# A nanobody against a peroxiredoxin C-terminal domain-containing protein from Acariformes

Target sequence: MLDANASNTLTVRAVFIIGPEKKVRAVISYPASTGRNFDEILRVVDSLQVTDKKQGLVTPVEWKVGGEYLVKPGCDAPKDARVVPLPSGKEYLKFTKGGD

Starting nanobody, numbered sequentially like the target: QVQLQESGGGLVQAGSSLRLACAATGSTSSIHLMGWYRQAPGKQRGMVAIIFIDGMTDYADSVKGRFTISRDNAKNTVYLQMNSLKPEDTATYYCHALTLPNRGGRYEVNHYWGQGTQVTVSS

Predicted starting complex, target first:
Amino acid sequence: MLDANASNTLTVRAVFIIGPEKKVRAVISYPASTGRNFDEILRVVDSLQVTDKKQGLVTPVEWKVGGEYLVKPGCDAPKDARVVPLPSGKEYLKFTKGGD
Amino acid sequence: QVQLQESGGGLVQAGSSLRLACAATGSTSSIHLMGWYRQAPGKQRGMVAIIFIDGMTDYADSVKGRFTISRDNAKNTVYLQMNSLKPEDTATYYCHALTLPNRGGRYEVNHYWGQGTQVTVSS
């Protein structure tokens, strides 16, 4: 499963989130003056796990665990999707709780 | 709240280029997409180009290959490079931003519009 690793320098700390295939999935870099936020690290892990499992979904800006997902443009939307109209008339915004 | 300021409009000859800029200020952290729309007198406002936070873009058919939308995330500024301008491109160009504030796990959708910048293309 995904896990996080960290390294230190005099001014920078980094958290590496490594997937089960031993590939780097995300890097979060902090200046030495800023403590890491482990809730944020876990939030990123949760997002990666859901979107790996449900390939047609992404997490939107400011996403919190338990929040809605966006359906990728061009992917089929779940039955529960909430479609938000755009001024263009295009249906690029479809939200779902992740249900089937 | 988000404020949008357009710049770069003007009067040019057909075949010329212009670059519009739209600077976003205020509560910009939840911007999901920005775009350019245009409206000529007596016409409906229509989409020109959209850019999403992830860099995906879409264009009206009438501008594909001539116009390019881009974003400078560090400045919260979106650009429209307009090449090979035609008289039918004459319009007021409006910047649009859509924000997705998160309220209790549900996303609200808010729309913001700039004041517009005039582009006039003479033959």
């Amino acid at each position: 499963m995904l896990d996080a690793n960290a390294s230190n320098t005099l001014t920078v700390r980094a958290v590496f989130i490594i997937g089960p295939e031993k590939k780097v999935r995300a890097v979060i870099s902090y200046p030495a003056s800023t403590g890491r936020n482990f809730d944020e690290i876990l939030r990123v892990v949760d997002s990666l796990q859901v979107t790996d499992k449900k390939q047609g979904l992404v997490t939107p800006v400011e996403w919190k665990v338990g929040g809605e997902y966006l359906v990728k443009p061009g992917c089929d939307a779940p039955k529960d999707a909430r479609v938000v109209p755009l001024p263009s008339g295009k249906e690029y915004l479809k939200f779902t709780k992740g249900g089937d | 709240q988000v404020q949008l300021q357009e710049s770069g409009g003007g009067l040019v000859q057909a075949g010329s280029s212009l670059r519009l800029a739209c600077a976003a200020t205020g509560s910009t952290s939840s911007i999901h997409l920005m775009g350019w729309y245009r409206q000529a007198p007596g016409k409906q406002r229509g989409m020109v180009a959209i850019i999403f936070i992830d860099g995906m873009t879409d264009y009206a058919d009438s501008v594909k290959g001539r116009f390019t939308i881009s974003r400078d995330n560090a400045k919260n500024t979106v650009y429209l490079q307009m090449n090979s301008l035609k008289p039918e491109d004459t319009a007021t160009y409006y910047c649009h931003a859509l924000t997705l504030p998160n309220r209790g796990g549900r996303y609200e959708v808010n729309h913001y519009w700039g004041q517009g910048t005039q582009v006039t293309v003479s033959s």

Every structure and every effect on binding described here was computed, not measured.

## CDR1 and CDR3

We began with a variant carrying Ile31Leu and Tyr107Asp, which underperformed its parent, the starting nanobody, in predicted binding. It could not be placed reliably on the target. In the parent, Ile31 of CDR1 only grazed the target's Val61, while Tyr107 of CDR3 lay against target residues Pro60, Trp63, Glu68 and Phe95. Trading that ring for a negative charge near Glu68 was the likelier cause, although the replacements were not separated.

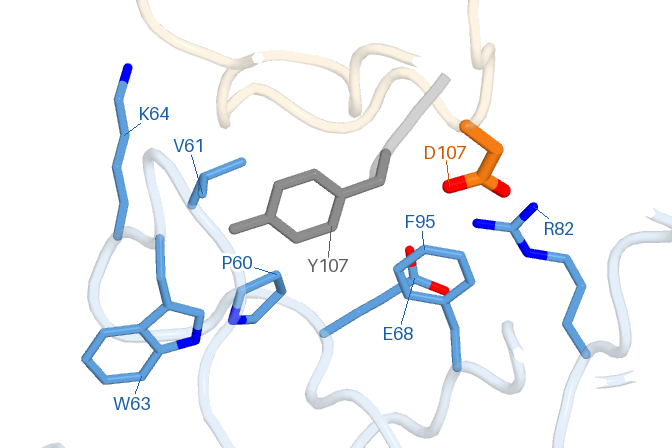
Tyr107Asp laid onto the parent's pose near target Pro60, Trp63, Glu68 and Phe95, with the old side chain gray, the new one orange and target residues blue. The close-ups each come from a single predicted structure, whose polar contacts are dashed; the description keeps to bonds found in a majority of the models.

Next, Ser30Leu raised predicted binding, and this variant became the parent. Serine and leucine alike only brushed the target's Val61 and Glu62. Elsewhere, the binder's Tyr107 gained a hydrogen bond to the backbone of target Pro60, and its Ile53 lost contact with Val61. These shifts offered no clear explanation.

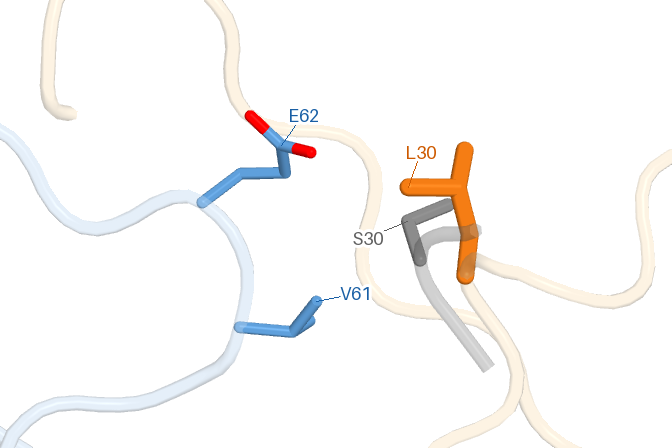
Ser30Leu beside target Val61 and Glu62.

Predicted binding after Arg106Tyr was about the same, so the parent stayed. The CDR3 arginine had rested against the target's Arg82, putting like charges together. Tyrosine kept the contact, removed the charge and added a hydrogen bond. That looked like better chemistry, but alone it brought no clear gain.

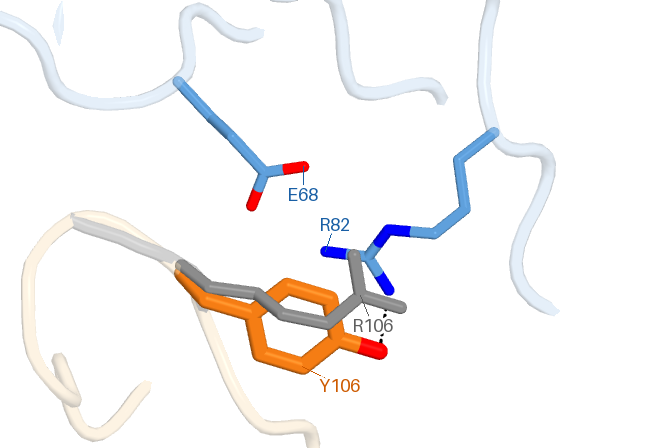
Arg106Tyr with target Glu68 and Arg82.

If Tyr107Asn were made, the prediction went, binding would be compromised. Asparagine kept the main-chain hydrogen bonds to the target's Glu68 and Arg82 and still touched Phe95. It lost the ring's packing with Pro60, Val61 and Glu68, along with the hydrogen bonds to the target backbone at Pro60, Val61 and Trp63. A small polar side chain apparently could not fill this site.

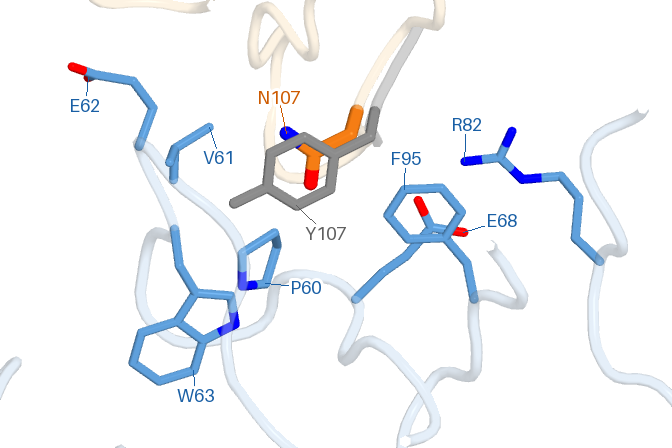
Tyr107Asn among target Pro60, Val61, Trp63, Glu68, Arg82 and Phe95.

## The target's Tyr92 and Val84

Versus the parent, Phe52Trp was predicted to bind worse. Either ring at this CDR2 position rested on the target's Tyr92, so the extra bulk found no new partner. Meanwhile, the binder's Tyr107 lost its hydrogen bond to target Pro60. The larger ring may have nudged the pose, but the contacts did not settle it.

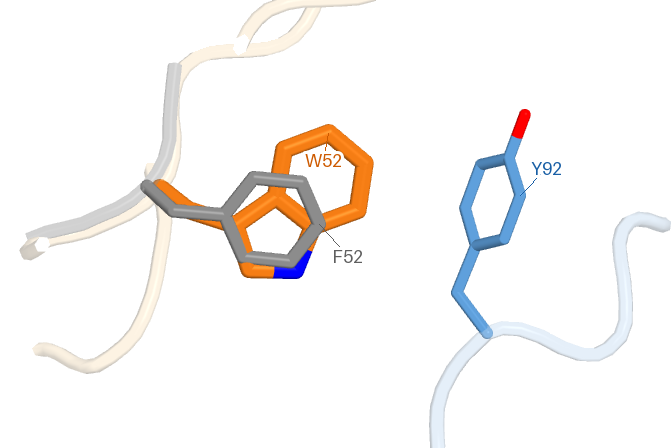
Phe52Trp against target Tyr92.

The variant carrying Val109Leu fell far below the parent in predicted binding. Valine, in CDR3, had nestled against the target's Val84 and Leu93, whereas leucine kept only Val84. The binder's Leu98 also came away from Leu93, and Tyr107 again lost its bond to Pro60. Both side chains are hydrophobic, so shape probably mattered, with the longer leucine disturbing a snug fit.

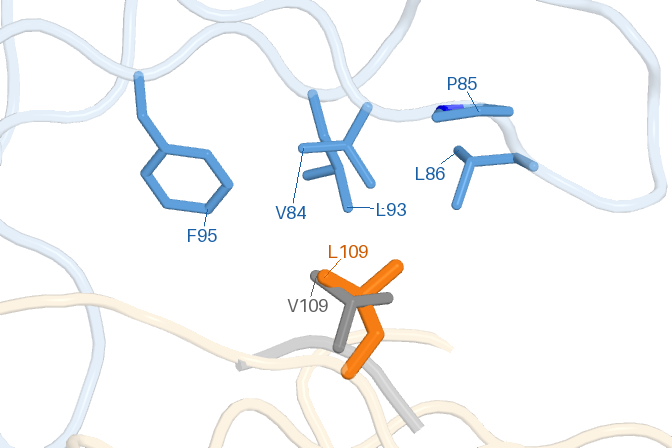
Val109Leu near target Val84, Leu93 and Phe95.

Together, Phe52Ile and Asp58Gly lowered predicted binding. Both original CDR2 residues had leaned on the target's Tyr92, and Asp58 had also hydrogen-bonded to it and formed a salt bridge with target Lys90. Isoleucine merely skimmed the target's Pro73, and glycine made no lasting contact. Either loss could have mattered.

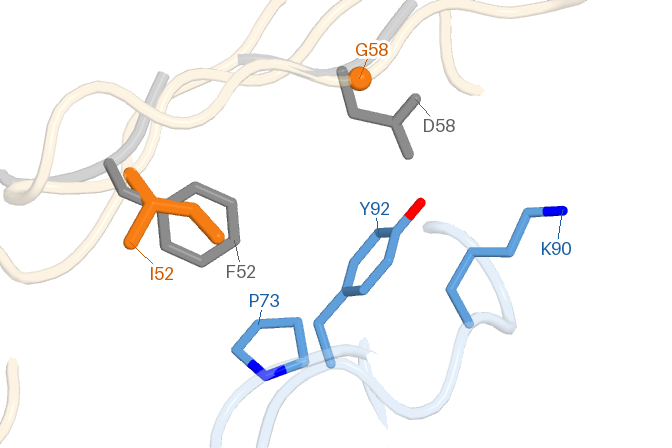
Phe52Ile and Asp58Gly with target Pro73, Lys90 and Tyr92.

## Around the target's Arg82 and Phe95

Predicted binding after Thr57Ile and Arg106Tyr was stronger, and both were carried forward in a new parent. Tyr106 again replaced a like-charge contact with a hydrogen bond to the target's Arg82. Position 57, in CDR2, had no persistent target contact with either residue. Elsewhere, the binder's Leu33 picked up target Leu86, and its Val109 reached target Phe95. Since Arg106Tyr alone had made little difference, the gain presumably came from an indirect effect of Ile57, or from the pairing.

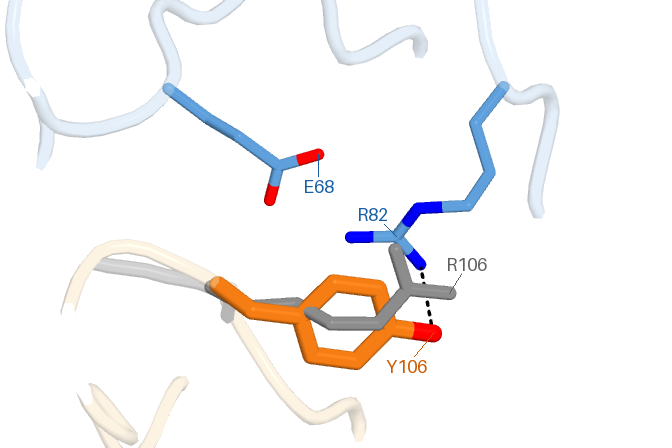
Arg106Tyr, from the double replacement, beside target Glu68 and Arg82.

If Ser29Trp and Tyr107Phe were made, binding would be expected to change little, so neither was kept. Position 29, in CDR1, stayed at the fringe of the interface, with tryptophan glancing off the target's Val61 and Glu62. Lacking a hydroxyl, Phe107 gave up the hydrogen bonds to the backbone of target Val61 and Trp63, but its ring lay against Pro60, Trp63, Glu68 and Phe95. This suggested that the ring mattered more than the hydroxyl, although Trp29 could have masked a loss.

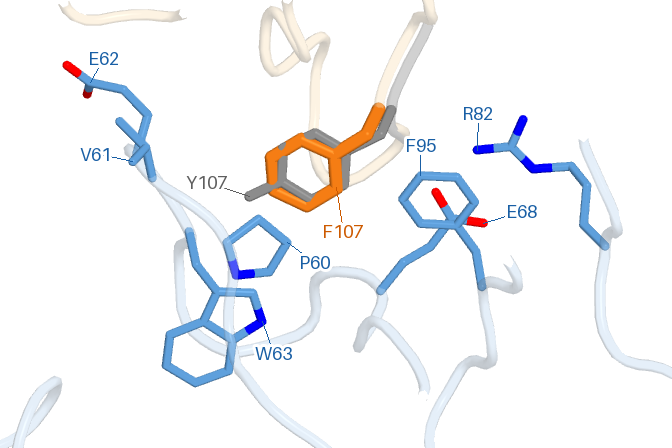
Tyr107Phe among target Pro60, Trp63, Glu68 and Phe95.

Versus the parent, Tyr107Lys was predicted to bind far worse, and no dependable pose emerged. One might have expected lysine to pair with the target's Glu68. But a flexible, charged chain was probably a poor substitute for a flat ring against Pro60, Val61 and Phe95, especially with the target's positive Arg82 nearby.

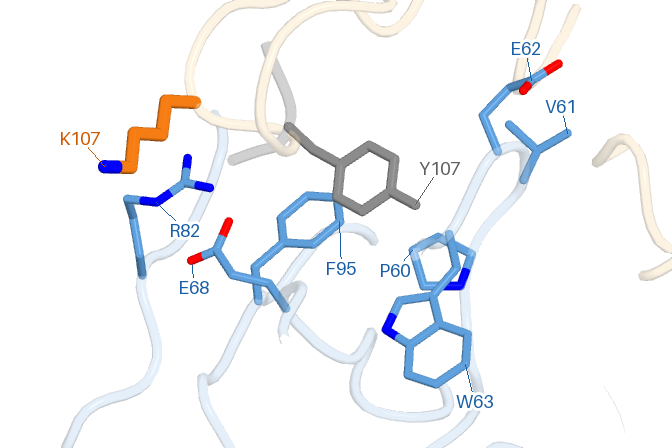
Tyr107Lys near target Pro60, Val61, Glu68, Arg82 and Phe95.

With Val109Asp, the nanobody badly underperformed the parent in predicted binding. Aspartate formed a salt bridge with the target's Arg82 and still touched Val84, but gave up Leu93 and Phe95. The binder's Tyr106 lost Arg82, and its Leu98 lost Leu93, which His32 and Phe52 now contacted. The salt bridge apparently could not repay the cost of putting a charge on a hydrophobic patch and rearranging its neighbours.

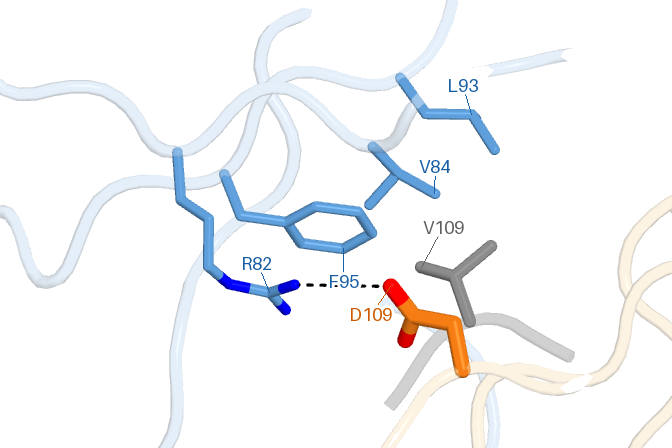
Val109Asp with target Arg82, Val84, Leu93 and Phe95.

## CDR2 and CDR3 along the binding face

Met56Glu with Ile57Thr lowered predicted binding. Methionine had lain across the target's Pro73 and Tyr92, a surface suited to a flexible nonpolar chain, and glutamate held on to neither. Position 57 remained without a steady partner, but its return to threonine undid part of an earlier gain, so the loss could not be assigned to Glu56 alone.

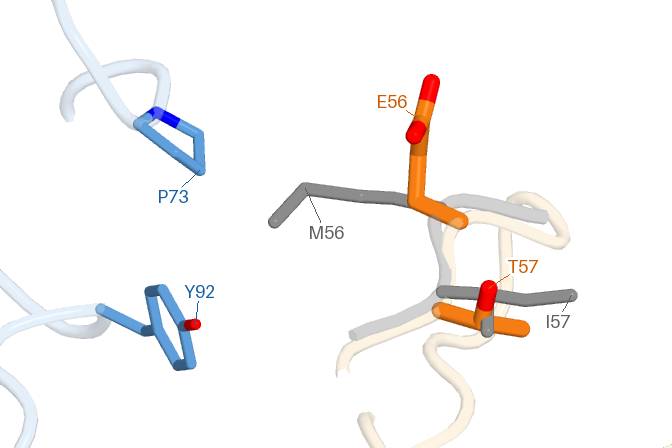
Met56Glu and Ile57Thr near target Pro73 and Tyr92.

Predicted binding after Leu100Pro and Gly105Leu was far weaker, and the modelled complex was too uncertain to read. In the parent's CDR3, Leu100 had touched the target's Phe95, and Gly105 had shared a backbone hydrogen bond with target Glu68. Proline restricts a backbone, and glycine allows angles that leucine disfavors, so either replacement might have distorted the loop.

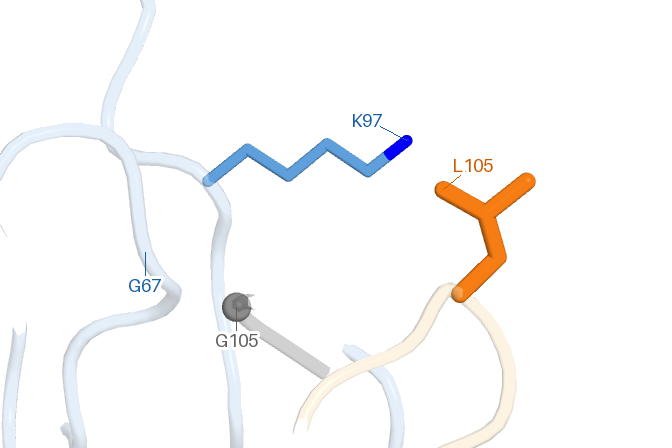
Gly105Leu laid onto the parent's pose near target Gly67 and Lys97.

If Leu98Val were made, binding would probably be about as strong as before, according to the prediction, and the parent was retained. Leucine, in CDR3, had sat against the target's Leu93, while the shorter valine only just reached Leu86 and Leu93. Close packing here seemed dispensable, at least with a hydrophobic residue in place.

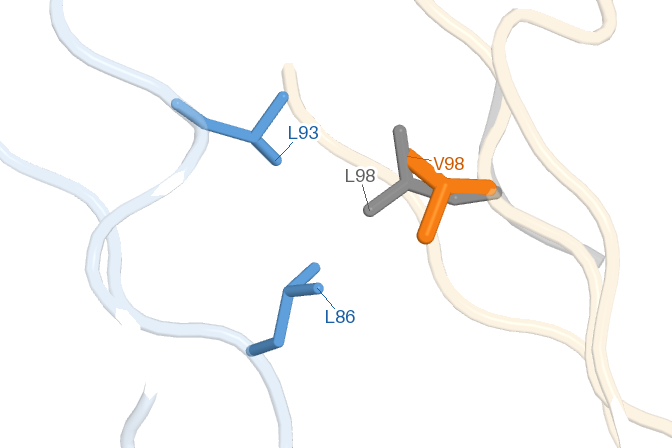
Leu98Val near target Leu86 and Leu93.

Versus the parent, the variant with Ile50Pro and Tyr107Pro was predicted to bind far worse. CDR2 position 50 lost its faint contact with the target's Leu86. Pro107 still touched target Glu68 and Phe95 but no longer reached Pro60, Val61 or Trp63. It also lost the main-chain hydrogen bond to Glu68, as expected of a residue with no amide hydrogen. The binder's Val109 slipped off target Leu93 and Phe95. Either proline could have contributed.

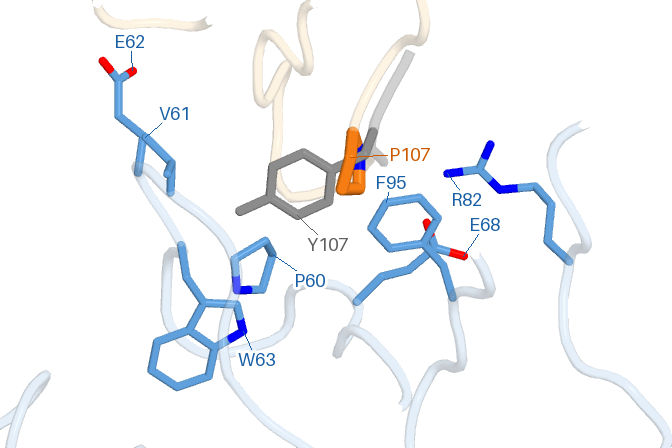
Tyr107Pro among target Pro60, Val61, Trp63, Glu68, Arg82 and Phe95.

The variant carrying Asp58Tyr trailed the parent by a wide margin in predicted binding. The new ring rested on the target's Tyr92, but the hydrogen bond to that residue and the salt bridge to target Lys90 were gone. The binder's Ile50 gained contact with Tyr92 while Met56 lost it, and Leu33 and Val109 lost target Leu86 and Leu93, respectively. Aromatic bulk seemed no substitute for a small, well-placed negative charge.

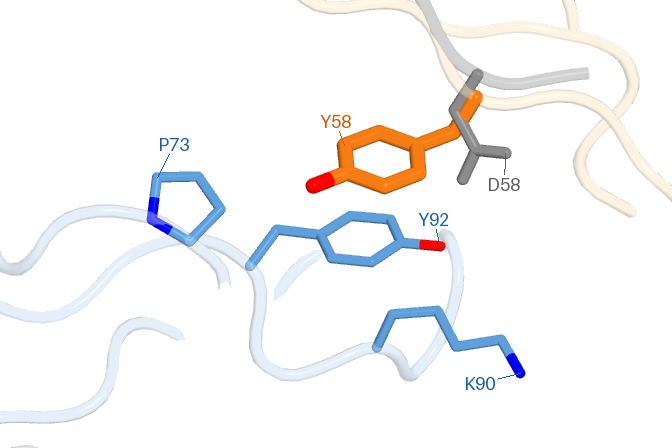
Asp58Tyr with target Pro73, Lys90 and Tyr92.

Pro101Val raised predicted binding, and this variant became the parent. Neither residue at this CDR3 position stayed in touch with the target, so the contacts did not explain the gain. Removing proline's constraint may have let the loop settle more comfortably.

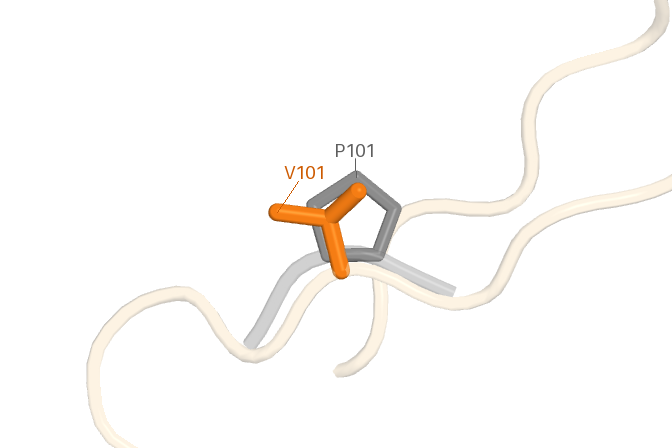
Pro101Val, with no target residue close enough to be drawn.

## What the target asks of a binder

That last variant was the best overall. It carried Ser30Leu, Thr57Ile, Pro101Val and Arg106Tyr, had a confidently modelled interface, and was predicted to bind far better than the starting nanobody.

Final sequence: QVQLQESGGGLVQAGSSLRLACAATGSTSLIHLMGWYRQAPGKQRGMVAIIFIDGMIDYADSVKGRFTISRDNAKNTVYLQMNSLKPEDTATYYCHALTLVNRGGYYEVNHYWGQGTQVTVSS

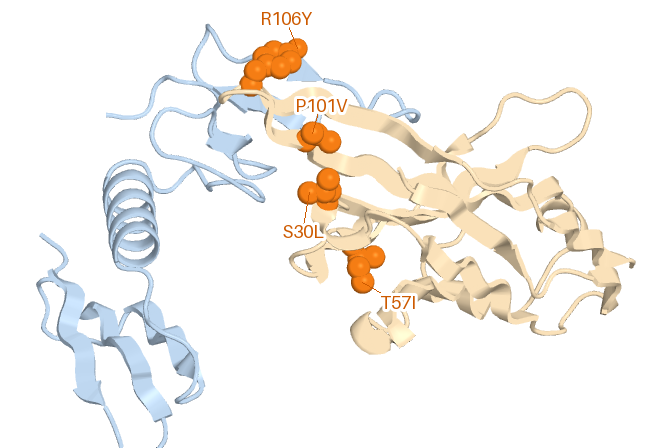
The final complex, with the target pale blue, the binder pale orange and side chains that differ from the start as orange spheres.

The predictions favored keeping the central contacts and making changes around them. In CDR3, they favored an aromatic ring at 107 against the target's Pro60, Glu68 and Phe95, and a compact valine at 109 on target Val84, Leu93 and Phe95. The binder's Gly105 and Tyr107 tied the loop to the target through main-chain hydrogen bonds, and Tyr106 suited target Arg82, though it gave no gain alone.

In CDR2, they favored aspartate at 58 for the target's Lys90 and Tyr92, phenylalanine at 52 on Tyr92, and probably a nonpolar chain such as methionine at 56. The binder's Tyr37, Met47, His96, His111 and Trp113 covered target Pro87, Ser88 and Lys90, but were never varied. Hydrophobic residues at binder positions 30, 57 and 101 accompanied the gains despite making little or no contact.

The predictions argued against charged or small polar residues at 107, extra length or charge at 109, and larger rings at 52 or 58. On the less certain evidence of paired replacements, they also disfavored new prolines at 50, 100 or 107 and the loss of Gly105.